# Mutating an antibody Fv against a MafI family immunity protein

The target is a MafI family immunity protein from Pseudomonadota.

Target sequence: MFANRIREFGKAFEGRLEPFLLEGALDYINFNEEPLAFEILCEHICEYDVQLSQTEYDEAIALAKHMGLDVLDVPYKHLTSLIV

Starting Fv, numbered sequentially along each chain: VH: EVQLVQSGAEVKKPGSSVKVSCKASGYTYIGESMHWVRQAPGQGLEWIGEIYPSGKFTNYNQKFKDRATLTVDKSTSTAYMELSSLRSEDTAVYYCARLVLDLELRTVNVIWGQGTLVTVSS VL: DIQMTQSPSSVSASVGDRVTITCKASQGISSLRAWYQQKPGKSPKLLIYAPYKLQSGVPSRFSDSGSGTDFTLTISSLQPEDFATYFCQQKYSSRYTFGGGTKVEIK

Co-folded model of the target and the binder:
């Protein structure tokens, strides 16, 4: 359902996030764990201080909302501080 | 190689504060977040909060957010946990733990400090 | 508040036994979960950081299973070095919560 959208979101971070972290997060899509994959990806973004464009932020929040994730929860609540 | 070295044991009176330090050393590859966890004698683990290396992000267990303060000093690679208004039930071993990226093993790992015993007694 | 119920609180077992440790959260939608091993006087050691993936150096006899509010750590064939206390951990609602621990003792 969200697999392609999460993968496309993840592609934006090639070169900005270590490949094994990006691949490790996205691999959970293969376990039918799309919300978990997205959550881990966002955790890595926050932990490694990856800067976001407004467009990237908007997509992350849209994905979180569509999957029923609480955007006021960690890690999503920290994403606003990464916008450049 | 990566070590988290914590400050020594402390004995405190009720109502006072304690500040535990956690210094990262011995590693050229830097982890991201620092967590603080405590363990009362004979009890399980209790999460206190987390702080990222930049100092920008903190997240606290609601139980501690009015009394705990997490900070970092980037110049010394040292994280601090301060707990105020101490009570006897705050007697515990306090641990720092850090998520680290290990590029050789292609994994995320967690490295723990040795623990700091804080005893709160009259 | 979220309650984590970890069972059993202790188990006596022999080398070679299969040991199963279960954690149940009172609520929660599956998210990050972890398993830790702790020996007396030592800091905890991470066994499993995220579901289904062992940390480097952790033997394959350790495995994680489950979904939602229920998850299980299995030691398929207990070894002498596995006698320790085990804790589950879950992140939910901006909170990391630990289970109460399971002490695995030699029979």
């Amino acid at each position: 359902m969200f697999a392609n959208r999460i993968r496309e979101f993840g592609k934006a971070f090639e070169g900005r996030l270590e490949p094994f972290l990006l691949e490790g997060a996205l691999d959970y899509i293969n376990f039918n764990e799309e919300p978990l994959a997205f959550e881990i990806l966002c955790e890595h973004i926050c932990e490694y201080d990856v800067q976001l464009s407004q467009t990237e932020y908007d997509e992350a929040i849209a994905l979180a909302k569509h999957m029923g994730l609480d955007v006021l929860d960690v890690p999503y609540k920290h994403l606003t501080s990464l916008i450049v | 190689e990566v070590q988290l070295v914590q400050s020594g044991a402390e004995v405190k009176k009720p109502g006072s504060s304690v500040k535990v330090s956690c210094k990262a050393s011995g590693y050229t590859y830097i982890g991201e977040s620092m967590h603080w966890v405590r363990q009362a004698p004979g009890q399980g683990l209790e999460w206190i909060g987390e702080i990222y290396p930049s100092g920008k992000f903190t997240n606290y267990n609601q139980k501690f957010k009015d009394r705990a303060t997490l900070t970092v000093d980037k110049s010394t690679s040292t994280a601090y946990m301060e707990l105020s208004s101490l009570r006897s039930e705050d007697t515990a071993v306090y641990y720092c733990a850090r998520l680290v990226l290990d590029l050789e093993l292609r994994t995320v790992n967690v490295i723990w400090g040795q623990g700091t015993l804080v005893t709160v007694s009259s | 508040d979220i309650q984590m119920t970890q069972s059993p609180s202790s188990v006596s077992a022999s080398v070679g036994d299969r040991v199963t440790i279960t954690c149940k959260a009172s609520q929660g939608i599956s998210s990050l979960r972890a398993w830790y091993q702790q020996k007396p006087g030592k800091s905890p050691k991470l066994l499993i950081y995220a579901p289904y993936k062992l940390q480097s150096g952790v033997p394959s006899r350790f495995s994680d299973s489950g979904s939602g509010t229920d998850f299980t750590l299995t030691i398929s064939s207990l070894q002498p070095e596995d006698f320790a206390t085990y804790f589950c951990q879950q992140k939910y609602s901006s909170r990391y919560t630990f289970g109460g621990g399971t002490k695995v003792e030699i029979k």

All structures and binding effects here are computed, not measured.

## Light Y52H and light S94T

The first variant combines light Y52H with light S94T, and its predicted binding is weaker than that of the starting design, which remains the current lead. Light Y52 rests against target Y28 and F31, while light S94 hydrogen bonds to target D73 and the backbone of V74. The variant has no reliable pose, and we cannot tell which mutation is responsible.

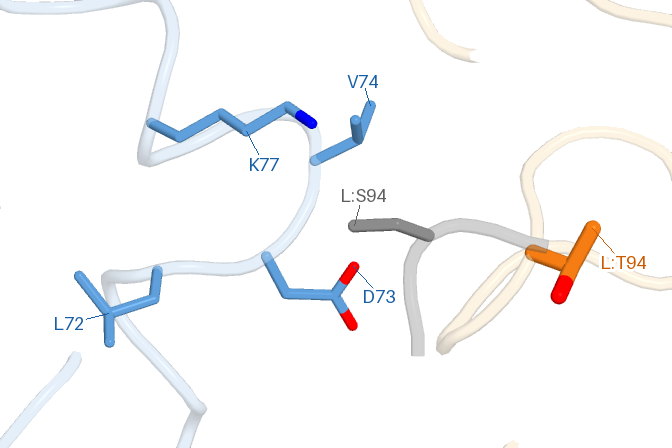
Light S94T overlaid on the earlier pose, with the old side chain gray, the new one orange, and target L72, D73, V74 and K77 blue. In every panel, a dashed line is a polar contact in that particular model; a bond that most other predictions lack is treated as absent in the text.

## Heavy Y52V

The effect of heavy Y52V on predicted binding is negative, so the tyrosine stays. Its ring lies against target C46 and E47. Valine is short and branched and probably cannot cover the same surface, although the variant's placement is too uncertain to confirm this.

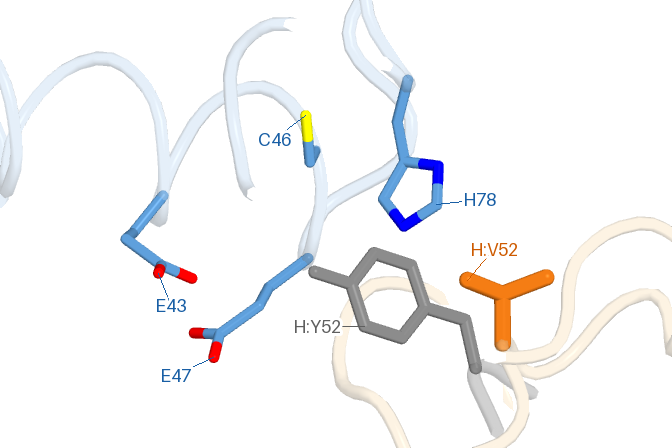
Heavy Y52V overlaid on the earlier pose, near target E43, C46, E47 and H78.

## Heavy Y52N and heavy L101W

When introduced together, heavy Y52N and L101W impair predicted binding, and neither is kept. Asparagine removes the ring beside target C46 and E47. Tryptophan adds bulk where heavy L101 meets target E18, F20 and Y48. Either lost packing or crowding could be at work, but no dependable pose emerges.

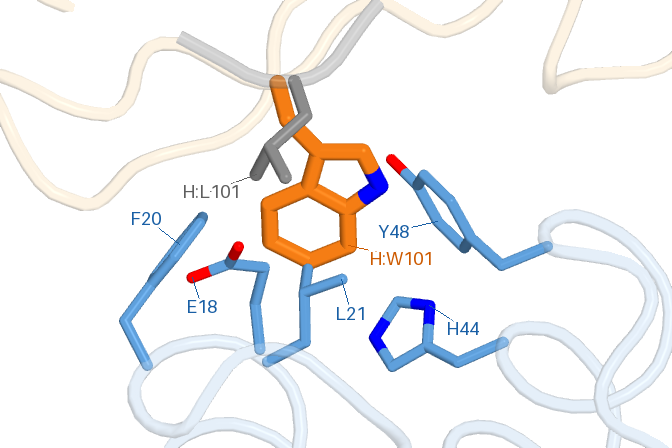
Heavy L101W overlaid on the earlier pose, near target E18, F20, L21, H44 and Y48.

## Heavy Y52D and heavy L103V

If heavy Y52D and L103V go ahead, the current lead is expected to remain the better binder. Aspartate would put a negative charge near target E47, and valine shortens a side chain that touches target E18. Repulsion is plausible, but the mutations are not separated and the new contacts are uncertain.

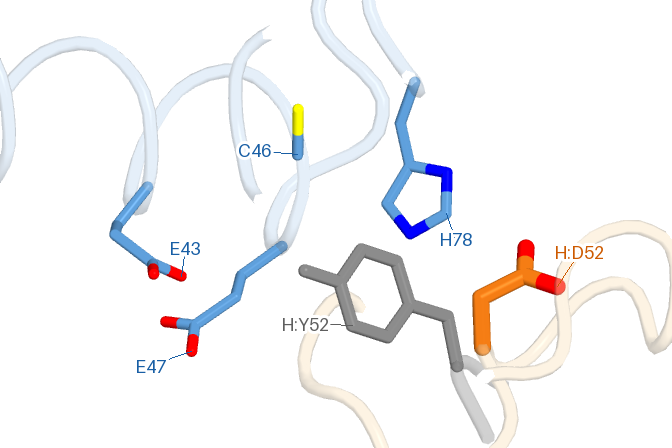
Heavy Y52D overlaid on the earlier pose, near target E43, C46, E47 and H78.

## Light S94Y

Predicted binding after light S94Y is weaker, and the serine is retained. Both residues carry a hydroxyl, but tyrosine holds it much farther from the backbone. The variant cannot be placed reliably; a reasonable inference is that the ring does not fit where serine bonds to target D73 and V74.

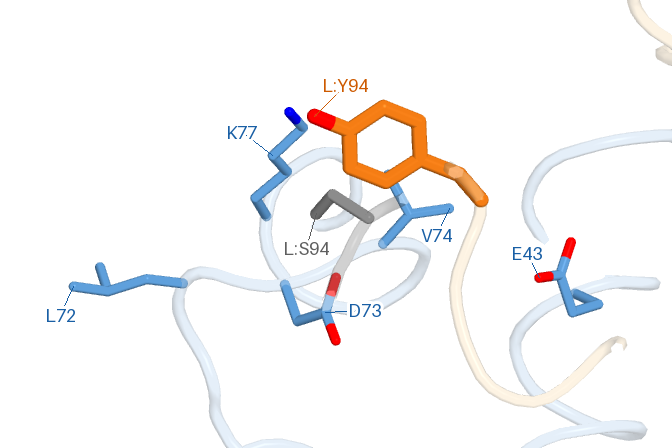
Light S94Y overlaid on the earlier pose, near target E43, D73 and V74.

## Heavy E32L and light L32A

This variant carries heavy E32L and light L32A, and its predicted binding is on par with that of the current lead. Heavy E32 lies against target E47 and Y48, whereas the new leucine meets target I40, which light position 32 releases on becoming alanine.

The pose shifts. Gains include heavy I30 against target L21 and a backbone hydrogen bond from heavy S54 to target E47. Meanwhile, light K91 loses its salt bridge to target E43, and light S94 its bond to target V74. These exchanges may roughly cancel, and neither mutation is carried forward.

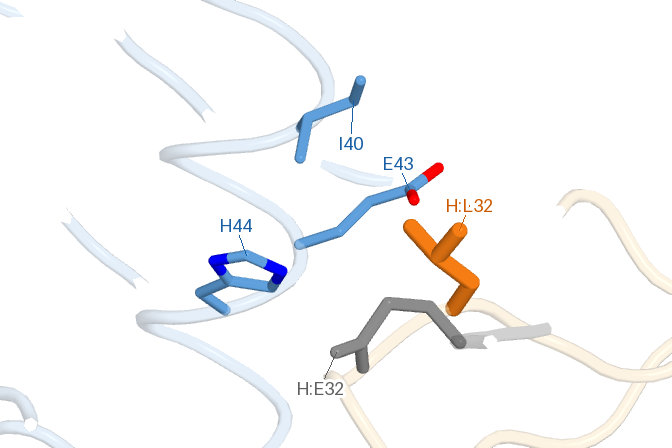
Heavy E32L near target I40, E43 and H44, with the old binder overlaid on the new pose.

## Heavy V108A

The predicted effect of heavy V108A on binding is positive, and this variant becomes the current lead. Valine only grazes target F20 and L21, and alanine makes no lasting contact. The pose shifts, however, and light S94 gains hydrogen bonds to target E39, through its own backbone, and to target E43. The smaller residue may therefore act indirectly, letting the Fv settle differently.

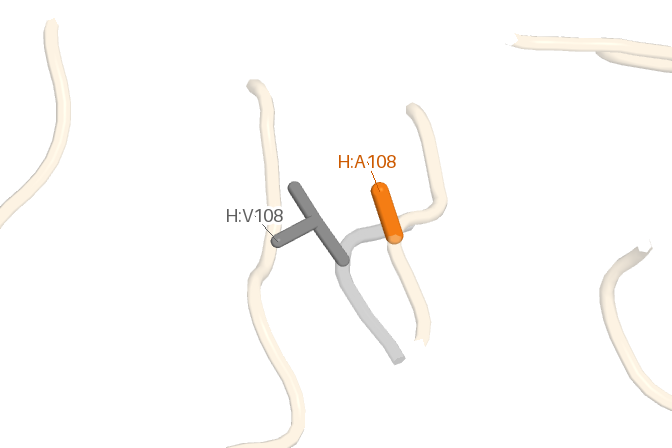
Heavy V108A, with the old binder overlaid on the new pose and no target residue close enough to draw.

## Heavy L105G and light Y49F

Introduced into this binder, heavy L105G and light Y49F greatly improve predicted binding, and both join the current lead. Neither original residue holds a steady contact. The glycine now brushes target F20 and G24, and the framework phenylalanine brushes target Y28, while heavy L103 leaves target F20.

Such faint contacts do not explain so large a gain. Glycine may let CDR-H3 adopt a shape that leucine disfavors, but the credit belongs to the pair.

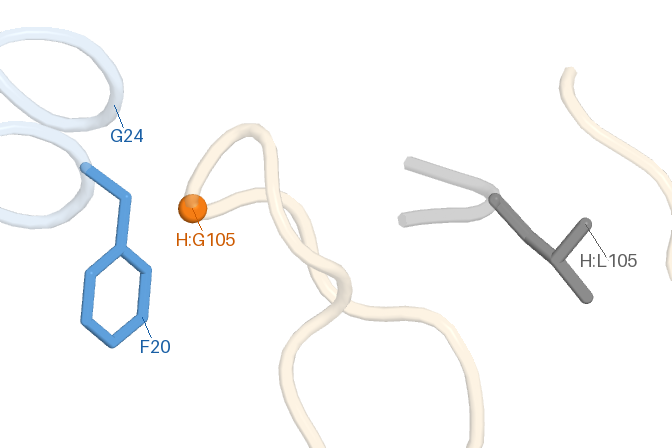
Heavy L105G near target F20 and G24, with the old binder overlaid on the new pose.

## Heavy K56R and heavy A108V

If heavy K56R and A108V are made, the current lead is predicted to stay the better binder by far. Arginine preserves lysine's salt bridge to target D49 but not its packing there, and the restored valine finds no stable partner. Heavy S33 loses its hydrogen bond to target E47 and heavy F57 leaves target S81 and L82, although light S94 gains a bond to target E39. Undoing the helpful alanine is a likely contributor.

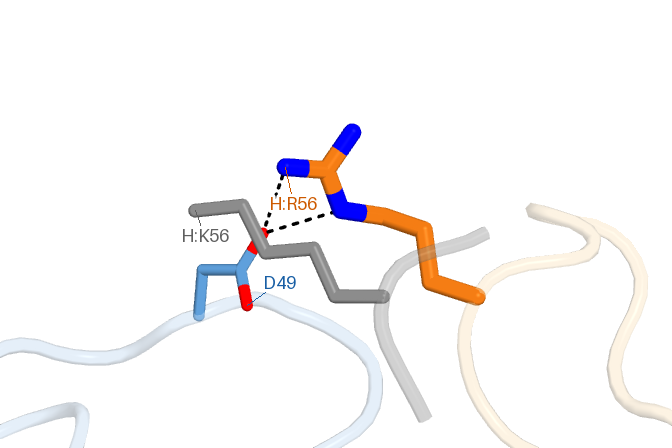
Heavy K56R beside target D49.

## Heavy K56R and heavy T58G

Modelled binding after heavy K56R and T58G is stronger, and both enter the current lead. This time arginine keeps the salt bridge to target D49 and also reaches target S81, lying against it and hydrogen bonding to its backbone. Its broad guanidinium group suits such bridging.

Heavy T58 skims target V74 and H78, and the glycine skims only H78. Glycine may help the loop position the arginine, whose contacts appear to depend on the accompanying mutations.

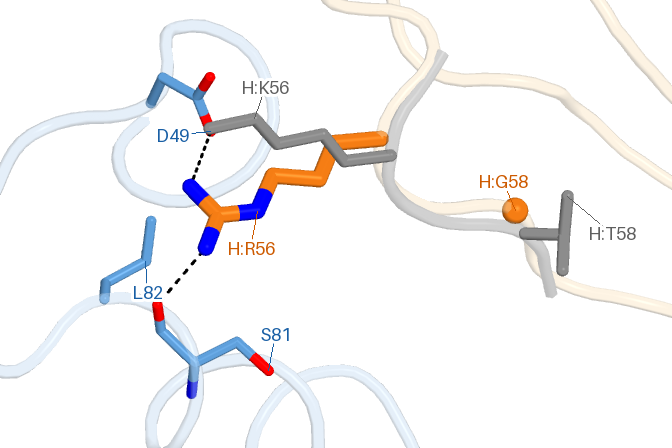
Heavy K56R and T58G with target D49, S81 and L82.

## Light S94R

Here the variant is light S94R, and its predicted binding is far weaker than that of the current lead. Arginine forms a salt bridge with target E43 and still touches V74, but gives up serine's hydrogen bonds to target E39 and E43. Heavy N59 also loses its bond to target H78, light S31 its backbone bond to target E33, and light L32 its contact with target Y28. A favorable charge apparently cannot compensate for bulk here, and serine stays.

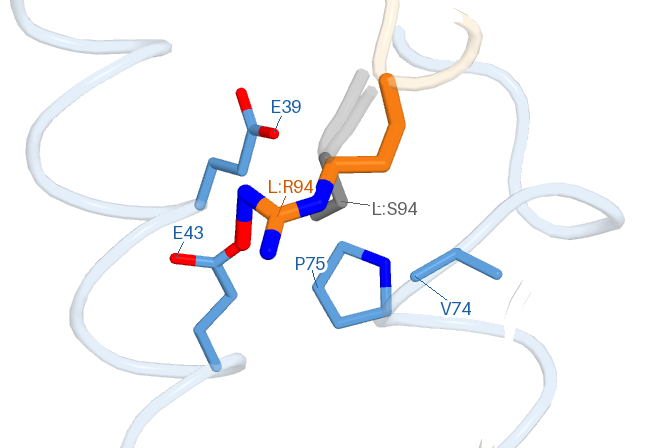
Light S94R with target E39, E43, V74 and P75.

## Heavy Y52F and light L32D

The effect of heavy Y52F with light L32D on computed binding is strongly negative, so both are dropped. Phenylalanine keeps tyrosine's contact with target E47 but loses C46. Aspartate stays against target L36 but loses leucine's contact with target Y28. Placing a charge on this largely nonpolar patch is probably costly, though the missing tyrosine hydroxyl may matter too.

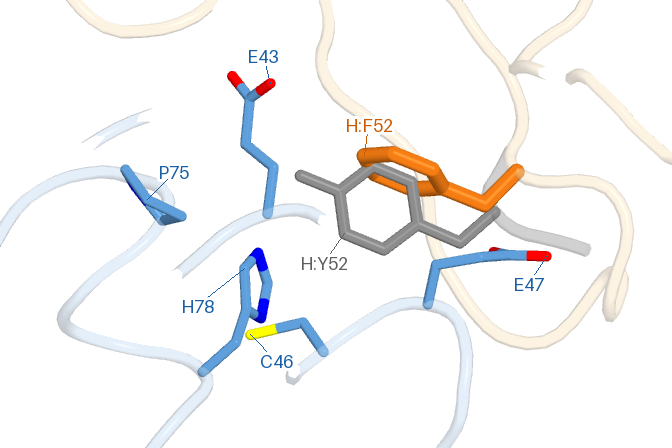
Heavy Y52F with target E43, C46, E47, P75 and H78.

## Light K91N

When introduced alone, light K91N severely impairs predicted binding, and the current lead stands. Lysine forms a salt bridge with target E43, which the shorter, neutral asparagine cannot reproduce. No trustworthy pose results, but the outcome suggests that a positive charge reaching this acidic helix is important.

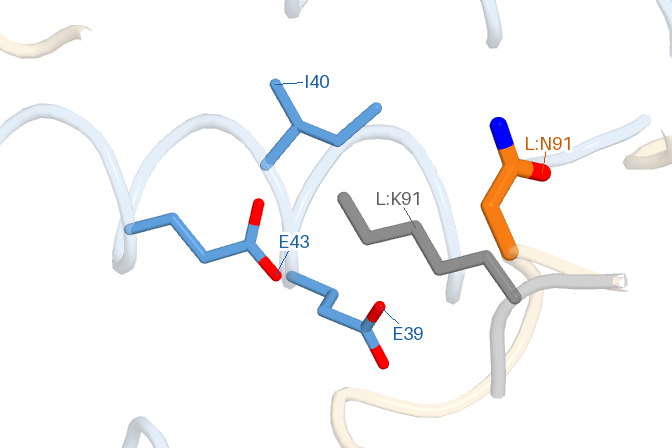
Light K91N overlaid on the earlier pose, near target E39, I40 and E43.

## Heavy P53H and light Y52I

If heavy P53H and light Y52I go ahead, the current lead is expected to be roughly matched as a binder. Histidine keeps proline's contact with target E47 and adds a backbone hydrogen bond to it. Isoleucine loses tyrosine's contact with target F31, which light P51 also leaves. The gain may offset the losses, or both may be minor. Neither mutation is adopted.

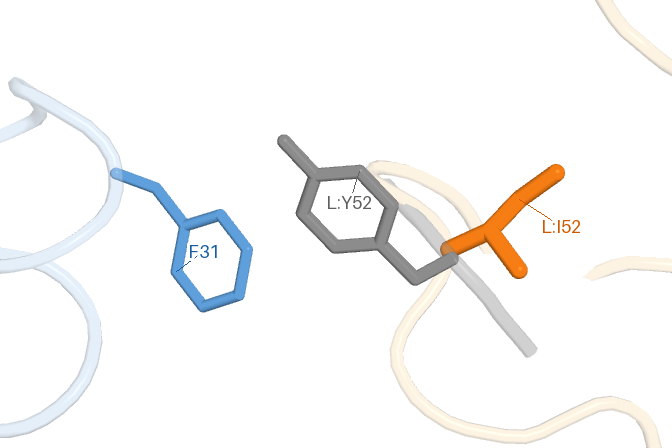
Light Y52I beside target F31.

## Light R95D

Predicted binding after light R95D is much weaker, so arginine is retained. Reversing the charge removes a salt bridge to target D73, and the aspartate, plausibly repelled, makes no lasting contact. Light S93 and S94 also lose hydrogen bonds to target E39 and E43, respectively. A new salt bridge from light K91 to target E39 apparently does not make up the difference.

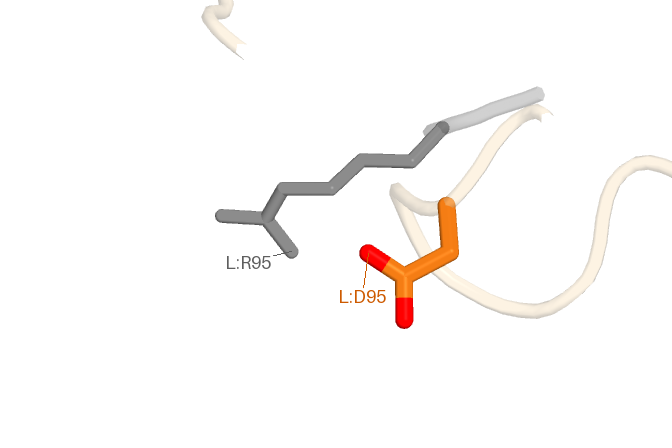
Light R95D, with the old binder overlaid on the new pose and no target residue close enough to draw.

## Heavy R56K and heavy G105E

This variant pairs heavy R56K with G105E, and its predicted binding falls far below that of the current lead, which is kept. Lysine still pairs with target D49 but misses S81. Glutamate loses glycine's faint contact with target F20 and G24, which heavy L103 now meets.

Heavy L101 leaves target F20, light Y52 leaves target F31, and light S93 loses its bond to target E39. This suggests a rearranged CDR-H3, although either mutation could contribute.

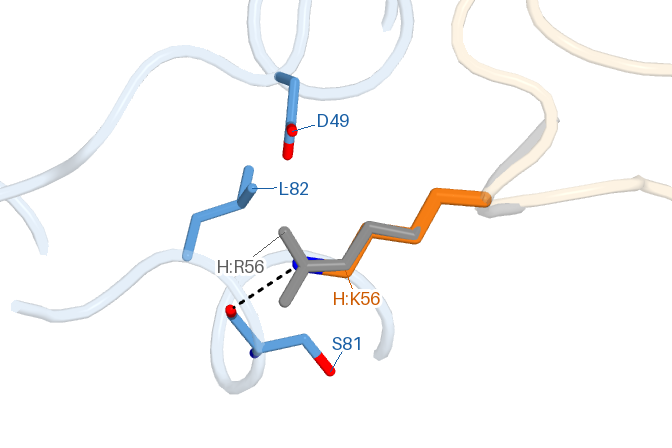
Heavy R56K with target D49, S81 and L82.

## Heavy G105L and light S93G

The predicted effect of heavy G105L with light S93G on binding is sharply negative, and neither is kept. Light G93 preserves serine's backbone hydrogen bond to target E39, while the restored heavy L105 has no steady partner. Again heavy L103 replaces L101 against target F20, and light L32 and Y52 lose target L36 and F31, respectively. The recurring swap points toward the loss of heavy G105, without excluding a cost from the light mutation.

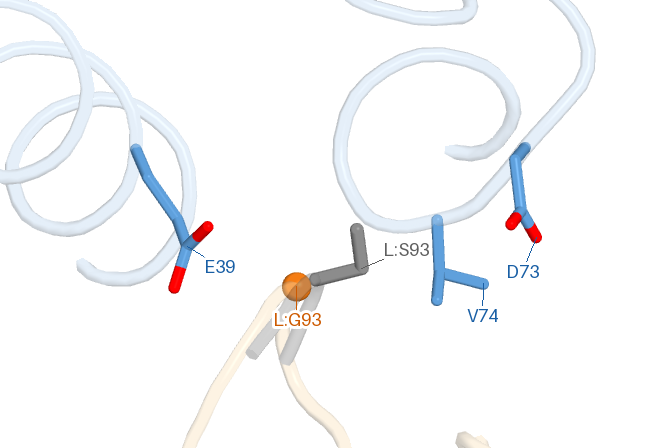
Light S93G with target E39, D73 and V74.

## The final design

The best design carries heavy K56R, T58G, L105G and V108A with light Y49F, and is predicted to bind far better than the start.

Final sequence: VH: EVQLVQSGAEVKKPGSSVKVSCKASGYTYIGESMHWVRQAPGQGLEWIGEIYPSGRFGNYNQKFKDRATLTVDKSTSTAYMELSSLRSEDTAVYYCARLVLDLEGRTANVIWGQGTLVTVSS VL: DIQMTQSPSSVSASVGDRVTITCKASQGISSLRAWYQQKPGKSPKLLIFAPYKLQSGVPSRFSDSGSGTDFTLTISSLQPEDFATYFCQQKYSSRYTFGGGTKVEIK

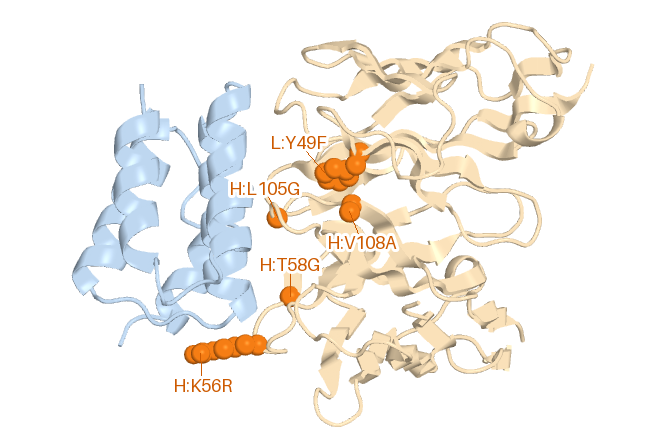
The final complex, with the target pale blue, the binder pale orange, and side chains that differ from the start as orange spheres.

## What this target wants from a binder

The predictions favor positive side chains placed to reach particular acids: light K91 to target E43, light R95 to target D73, and heavy R56 to target D49. Single mutations support the two light positions. Heavy R106 also pairs with target D27, though its contribution is untested.

For packing, they favor tyrosine at heavy 52 against target C46 and E47. The modelled interface also uses aromatic heavy F57 against target H78, S81 and L82, and leucines at heavy 101 against target F20 and light 32 against target Y28 and L36.

Elsewhere they favor small residues: serine at light 94 for hydrogen bonding, alanine at heavy 108 and, on the evidence of paired mutations, glycine at heavy 105. They argue against enlarging these residues, removing the ring at heavy 52, neutralizing light 91 or making light 95 acidic.